Editing a minibinder against a 2Fe-2S ferredoxin-type protein

A tryptophan stands out in a loop of the target, a 2Fe-2S ferredoxin-type domain-containing protein from Burkholderiales. A 77-residue minibinder faces it with its second and third helices. All structures and binding outcomes here come from computation, not measurement.

Target: MAAPAARLPAPTPHRLTVLPGGWNLPAAHNQTLLQAARAAGIRLPSSCRNGTCRTCLARLLSGQVAYTIDWPGLLAEEKAEGWILPCVACARSDVVIDAPAASPLLGGC

Starting binder: SELERLAKEIEKLIEETRKLLEEKPLSPERRKEYRRILEGVAREHERMRKNGELTPSIAKNMIQFLKDLKEAIKNEQ

Modelled complex:
């Protein structure tokens, strides 16, 4: 008999794929996509980090997200078209986003 | 109440932003996009008020969004 399932380990982080750049990085359920990208050395566009300036807009090509605020600055029709705000969105599955303005953070030279 | 105050502030910001959209020289494409966003927020606000779904937390998020929208329109070239 295998060990009881009642002592499951913490969930493995989801995967965030950022296109067209092609980055694949971990996204914990309690990280925003912006935070996850930054931790992996990828800059996503952001300005306000509270979901209201819309600078971080990206398209969710697959997967599901939940938001850290009660009303993200997205209209219902924008959500239906696949728009998300990575600055206040957390992965709830593996996700693929289209974020053409994403770039590597400048590390050391 | 706090919610009544916040709802009135949302209405004020919506109206101020409508006036700014009339006054600001914008390309037709930019004006149409800003108006779509502004009127979308207005519809969501009204729906939430009618359905009892507007909370102080949601209202504060909407207020900040409308302030940022108004500032973006002011700074449009």
């Amino acid at each position: 008999m295998a060990a009881p399932a009642a002592r499951l380990p913490a969930p493995t982080p989801h995967r965030l794929t950022v296109l067209p750049g092609g980055w694949n990085l971990p996204a914990a359920h309690n990280q925003t996509l912006l935070q996850a990208a930054r931790a992996a050395g990828i800059r996503l566009p952001s300005s306000c980090r509270n979901g209201t300036c819309r600078t971080c807009l990206a398209r969710l090509l697959s997967g599901q997200v939940a938001y850290t605020i009660d009303w993200p600055g997205l209209l219902a029709e924008e959500k239906a078209e696949g728009w998300i705000l990575p600055c206040v969105a957390c992965a709830r599955s593996d996700v693929v986003i289209d974020a053409p303005a994403a770039s590597p953070l400048l590390g050391g030279c | 109440s706090e919610l009544e105050r916040l709802a009135k502030e949302i209405e004020k910001l919506i109206e101020e932003t409508r006036k700014l959209l009339e006054e600001k020289p914008l390309s037709p494409e930019r004006r149409k996009e800003y108006r779509r966003i502004l009127e979308g927020v207005a519809r969501e606000h009204e729906r939430m008020r009618k359905n009892g779904e507007l909370t102080p937390s949601i209202a504060k998020n909407m207020i900040q969004f409308l302030k940022d929208l108004k500032e973006a329109i002011k700074n449009e070239q």

Binder A72, on helix 3, has no lasting contact with the target. In what direction, if any, would A72->E move binding?

Result: Upward, by prediction, and this mutant becomes the running best. The glutamate finds no steady partner either, but binder N61 gains a hydrogen bond to the backbone of target D70, so the benefit may be indirect.

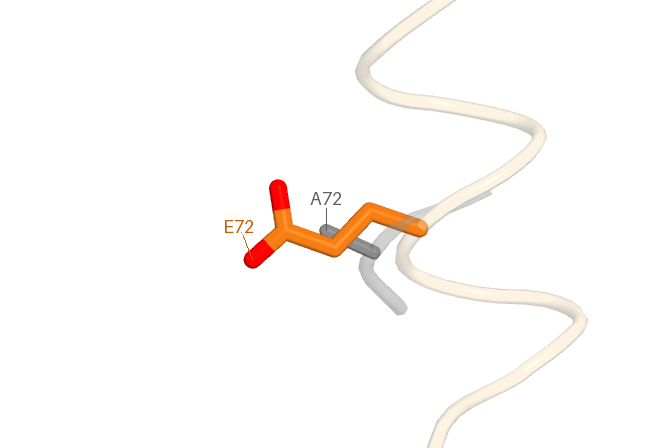
A72->E, with the old side chain gray and the new one orange; target residues, blue in close-ups, are too distant to appear. Throughout, dashed lines are the polar contacts of just the one model drawn; the text counts only contacts that most of the models share.

Binder K32 on helix 2 has no steady target partner, while N61 on helix 3 rests against target W71 and hydrogen-bonds to the backbone of target D70 and W71. Is K32->E with N61->Q neutral for binding?

Result: No, it is predicted to be detrimental, and both edits are dropped. Q61 keeps those bonds and reaches target I69, but binder S57 stops packing against target D70. The longer amide may nudge the helix, though neither edit is tested alone.

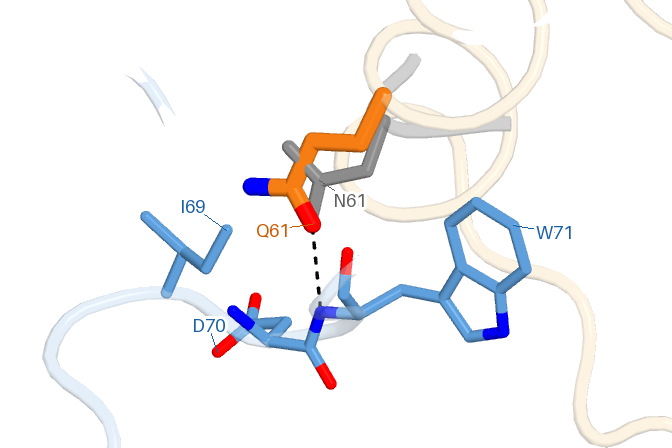
N61->Q beside target I69, D70 and W71.

Binder N61 holds the loop's backbone, and F65, a turn along, lies against target T52, R54, W71 and G73. Does N61->F with F65->Q make the binder stickier?

Result: No, it is modelled as far less sticky, with no reliable placement on the target. Exchanging the polar and aromatic roles probably costs both hydrogen bonds and packing.

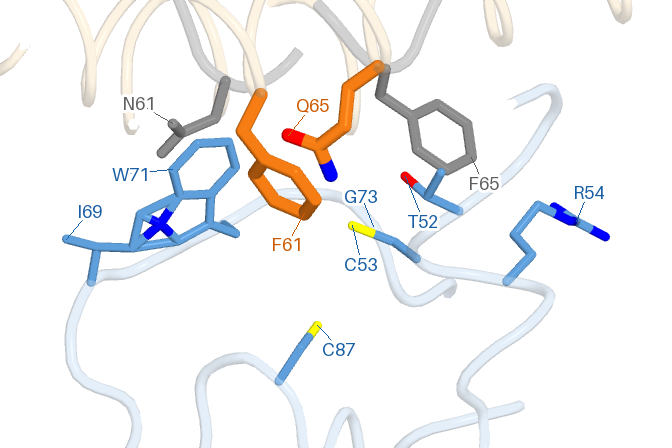
N61->F and F65->Q among target T52, R54, I69, W71 and G73.

Binder I37, on helix 2, leans on target R54. After I37->W, does the binder bind more or less avidly?

Result: Far less avidly, the prediction suggests, and this mutant is set aside. Its bound arrangement is too uncertain for contacts to explain the loss.

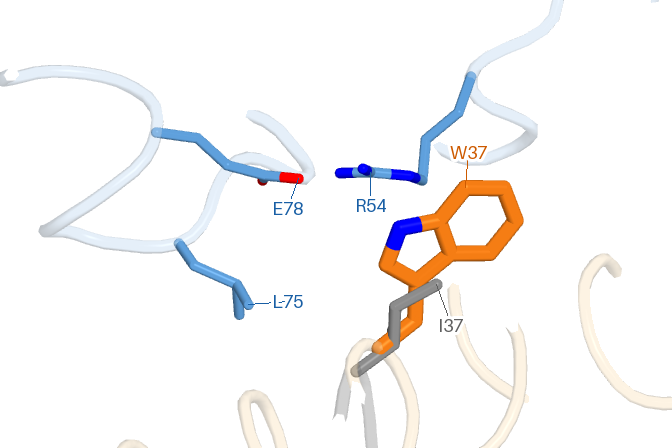
I37->W near target R54, L75 and E78.

On binder helix 2, G40 grazes target L75 and V41 sits against target W71. Does the mutant with G40->K and V41->T gain or lose affinity compared with the running best?

Result: It loses much of its predicted affinity, and no dependable complex emerges. Lysine may crowd a close approach, or threonine may bring an unwelcome hydroxyl beside the tryptophan ring.

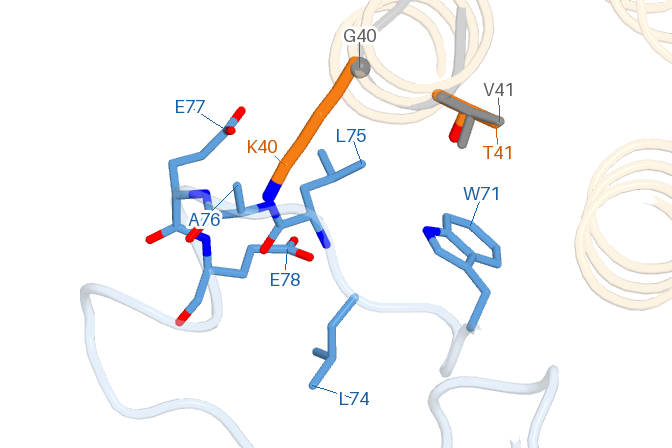
G40->K and V41->T laid onto the earlier design's pose, near target W71, L74 and L75.

Binder R36, on helix 2, forms a salt bridge with target E78 but lies near the positive target R54. In what direction, if any, would R36->L move binding?

Result: Sharply downward in the model, leaving the docking uncertain. Leucine removes repulsion and attraction alike, which suggests that the salt bridge matters more in this design.

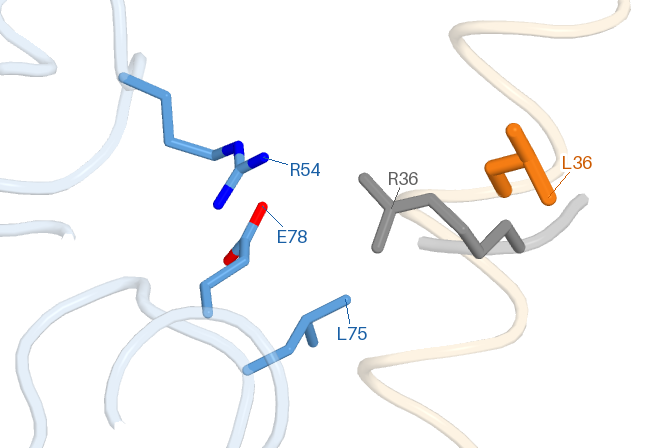
R36->L near target R54, L75 and E78.

Binder E44, on helix 2, hydrogen-bonds to target W71 and the backbone of target A76, touches target L75 and sits near the like-charged target E77. Binder M62, on helix 3, presses on target W71. Is E44->Q with M62->F a neutral change?

Result: No, it is computed to be highly detrimental, with no trustworthy bound structure. Glutamine may accept hydrogen bonds less well than glutamate, or the rigid phenylalanine may fit poorly where methionine could flex.

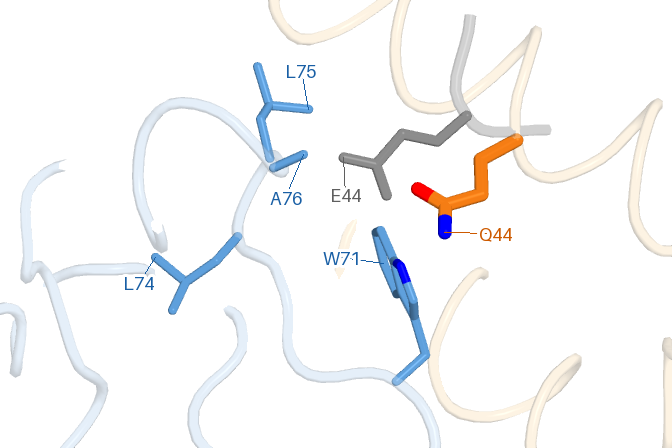
E44->Q beside target W71, L74, L75 and A76.

Binder E44 and F65 both meet target W71, one through a hydrogen bond and the other through packing. Does E44->N with F65->L make the binder stickier?

Result: No, far less sticky, as predicted here. N44 touches target L75 but lacks the hydrogen bonds, and L65 keeps target R54, W71 and G73 while losing T52. Packing also lapses between binder V41 and target W71, and between binder S57 and I58 and target D70. The smaller side chains seem to seat the loop less well.

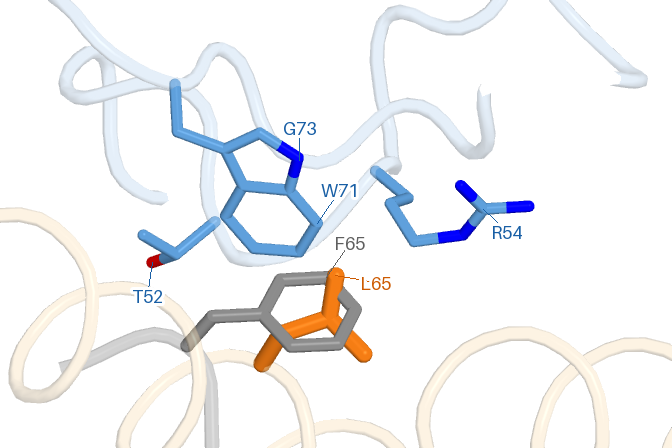
F65->L among target T52, R54, W71 and G73.

Binder V41 gives target W71 a nonpolar surface, while binder E44 bonds to it. After V41->T and E44->G, does the binder bind more or less avidly?

Result: Far less avidly, by computation, and its position is unresolved. Glycine removes the carboxylate and can loosen a helix, though the more polar threonine may share the blame.

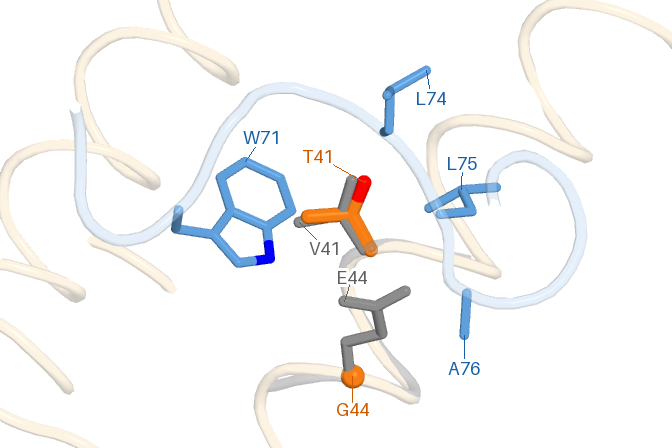
V41->T and E44->G laid onto the earlier design's pose, with target W71, L74, L75 and A76.

Binder E44 links target W71 and A76, and binder I58, on helix 3, nestles against target D70 and W71. Does the mutant with E44->A and I58->V gain or lose affinity?

Result: It loses heavily in predicted affinity, without a convincing fit. Alanine's side chain cannot hydrogen-bond and valine offers less surface, so either could weaken the hold. The running best still carries only A72->E.

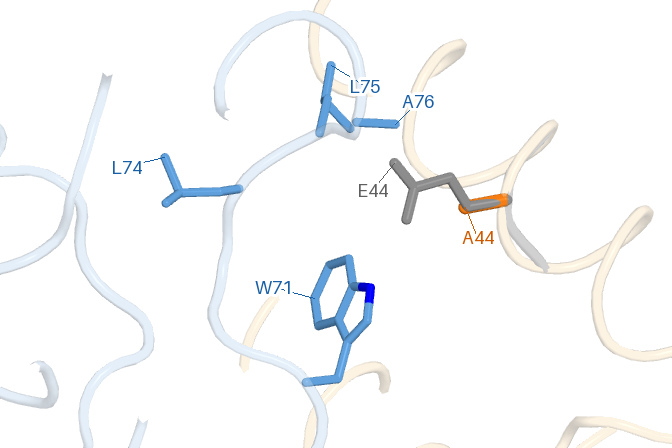
E44->A laid onto the earlier design's pose, with target W71, L74, L75 and A76.

On binder helix 3, S57 touches and hydrogen-bonds to target D70, and D68 hydrogen-bonds to target T52. In what direction, if any, would S57->N with D68->T move binding?

Result: Upward in the prediction, and both edits join the running best. N57 preserves serine's contacts, while T68 still bonds to target T52 and now packs against target T52 and C53. Threonine's methyl group may make a snugger fit, but the credit cannot be divided between the edits.

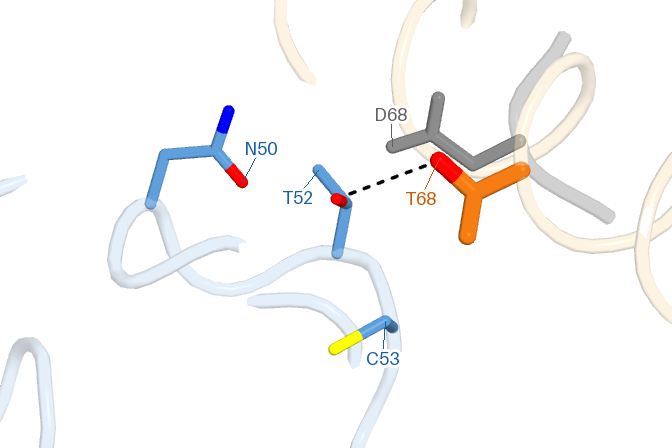
D68->T beside target N50, T52 and C53.

Binder R36 pairs with target E78, and binder I37 now only brushes target R54 and L75. Is R36->E with I37->V neutral for binding?

Result: No, it is expected to be severely detrimental, and the binder cannot be placed with confidence. Charge reversal plausibly turns attraction to target E78 into repulsion, while valine's share is unknown.

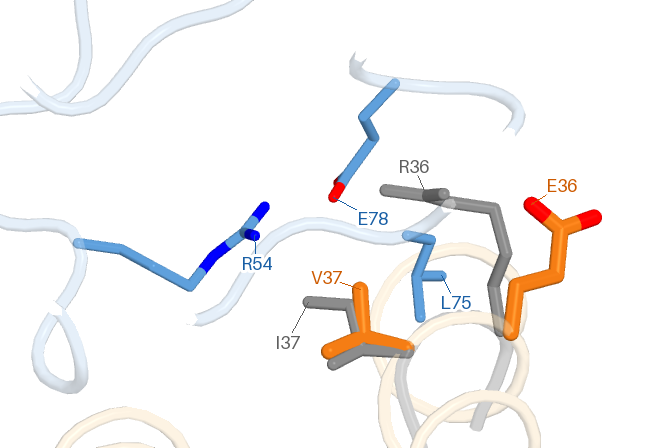
R36->E and I37->V near target R54, L75 and E78.

On binder helix 3, N57 bonds to target D70 and Q64 rests on target T52. Does N57->G with Q64->M make the binder stickier?

Result: No, about equally sticky in the model, so the running best stands. G57 only skims target D70, as M64 does target N50 and T52. The original contacts appear dispensable, unless the edits offset each other.

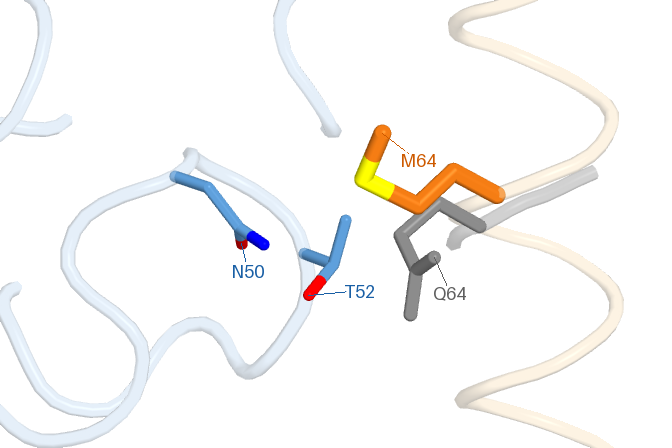
Q64->M beside target N50 and T52.

Binder R36 supplies the salt bridge to target E78, and binder E44 the bonds to target W71 and A76. After R36->V and E44->F, does the binder bind more or less avidly?

Result: Much less avidly, it seems from the prediction, which finds no secure docking. Neither nonpolar replacement can make those polar interactions, a likely reason for the loss.

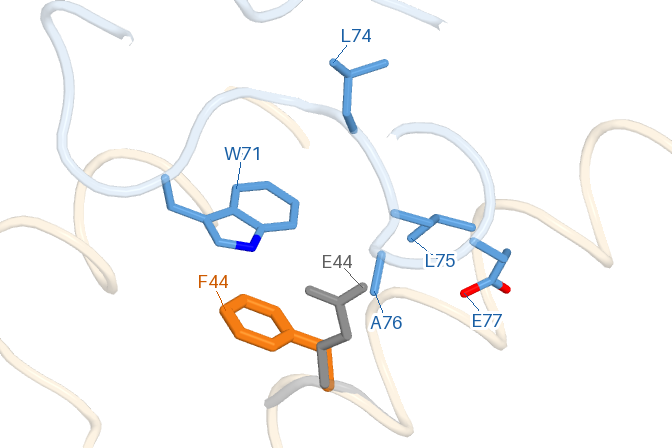
E44->F laid onto the earlier design's pose, with target W71, L75, A76 and E77.

Binder G40 makes only glancing contact with target L75. Does the G40->Y mutant gain or lose affinity compared with the running best?

Result: It loses a great deal of computed affinity and is discarded. Tyrosine packs against target L75, but binder E44 loses its hydrogen bonds to target W71 and A76. The bulky ring probably holds helix 2 away from the loop.

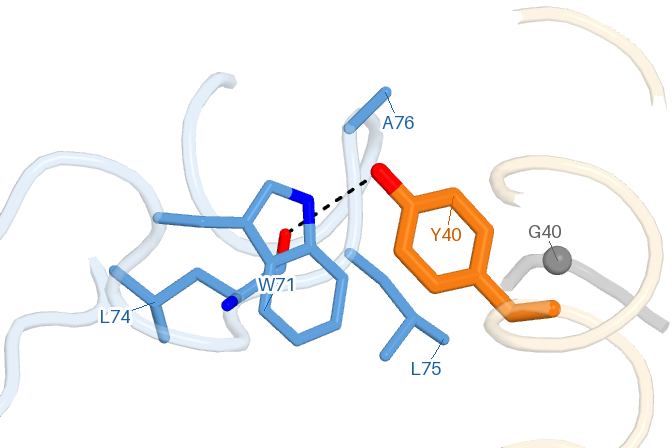
G40->Y near target W71, L74, L75 and A76.

Binder I37 lightly touches target R54 and L75, while binder L69, on helix 3, has no persistent target contact. In what direction, if any, would I37->W with L69->H move binding?

Result: Upward, as modelled, and both edits are kept. W37 lies against target R54, W71 and L75 and hydrogen-bonds to the backbone of target G73, while H69 has no steady target partner. Binder N61 and F65 gain packing with target I69, and F65 also with target P72, although binder R36 leaves target R54 and E78. Since I37->W alone fared badly earlier, its effect appears to depend on H69, on N57 and T68, or on some combination.

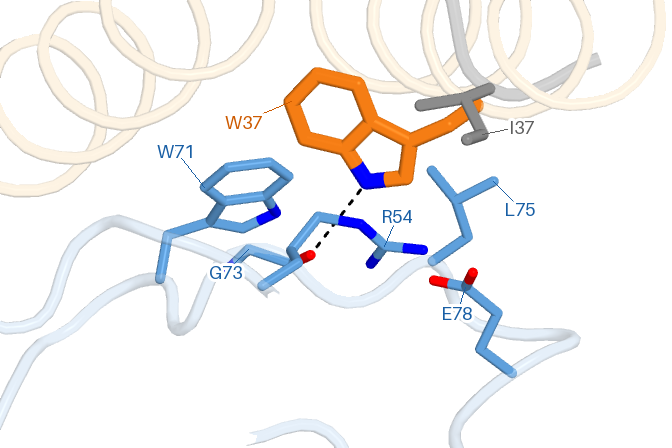
I37->W among target R54, W71, G73, L75 and E78.

This last mutant is the overall best, predicted to bind far better than the start, with a confidently modelled interface. It carries I37->W, S57->N, D68->T, L69->H and A72->E.

Final binder: SELERLAKEIEKLIEETRKLLEEKPLSPERRKEYRRWLEGVAREHERMRKNGELTPNIAKNMIQFLKTHKEEIKNEQ

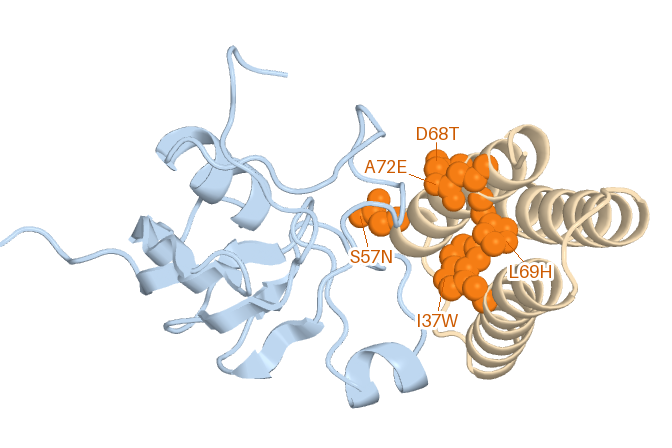
The final complex, target pale blue and binder pale orange, with side chains changed from the start as orange spheres.

The predictions favor a binder that surrounds target W71 with nonpolar side chains at V41, I58 and M62 and aromatic rings at F65 and W37, the latter only in the company of the other retained edits. They also favor polar groups that reach the target's loops: glutamate at binder position 44 for target W71 and A76, asparagine at 61 for the backbone of target D70 and W71, and threonine at 68 for target T52. Binder positions 57 and 64 look more tolerant.

They disfavor bulk at binder position 40 and every tested replacement of binder E44 or F65, though these always came with another edit. Removing binder R36 also looks costly while position 37 is isoleucine, but its salt bridge is absent from the best design, whose predicted interface rests on close packing and hydrogen bonds.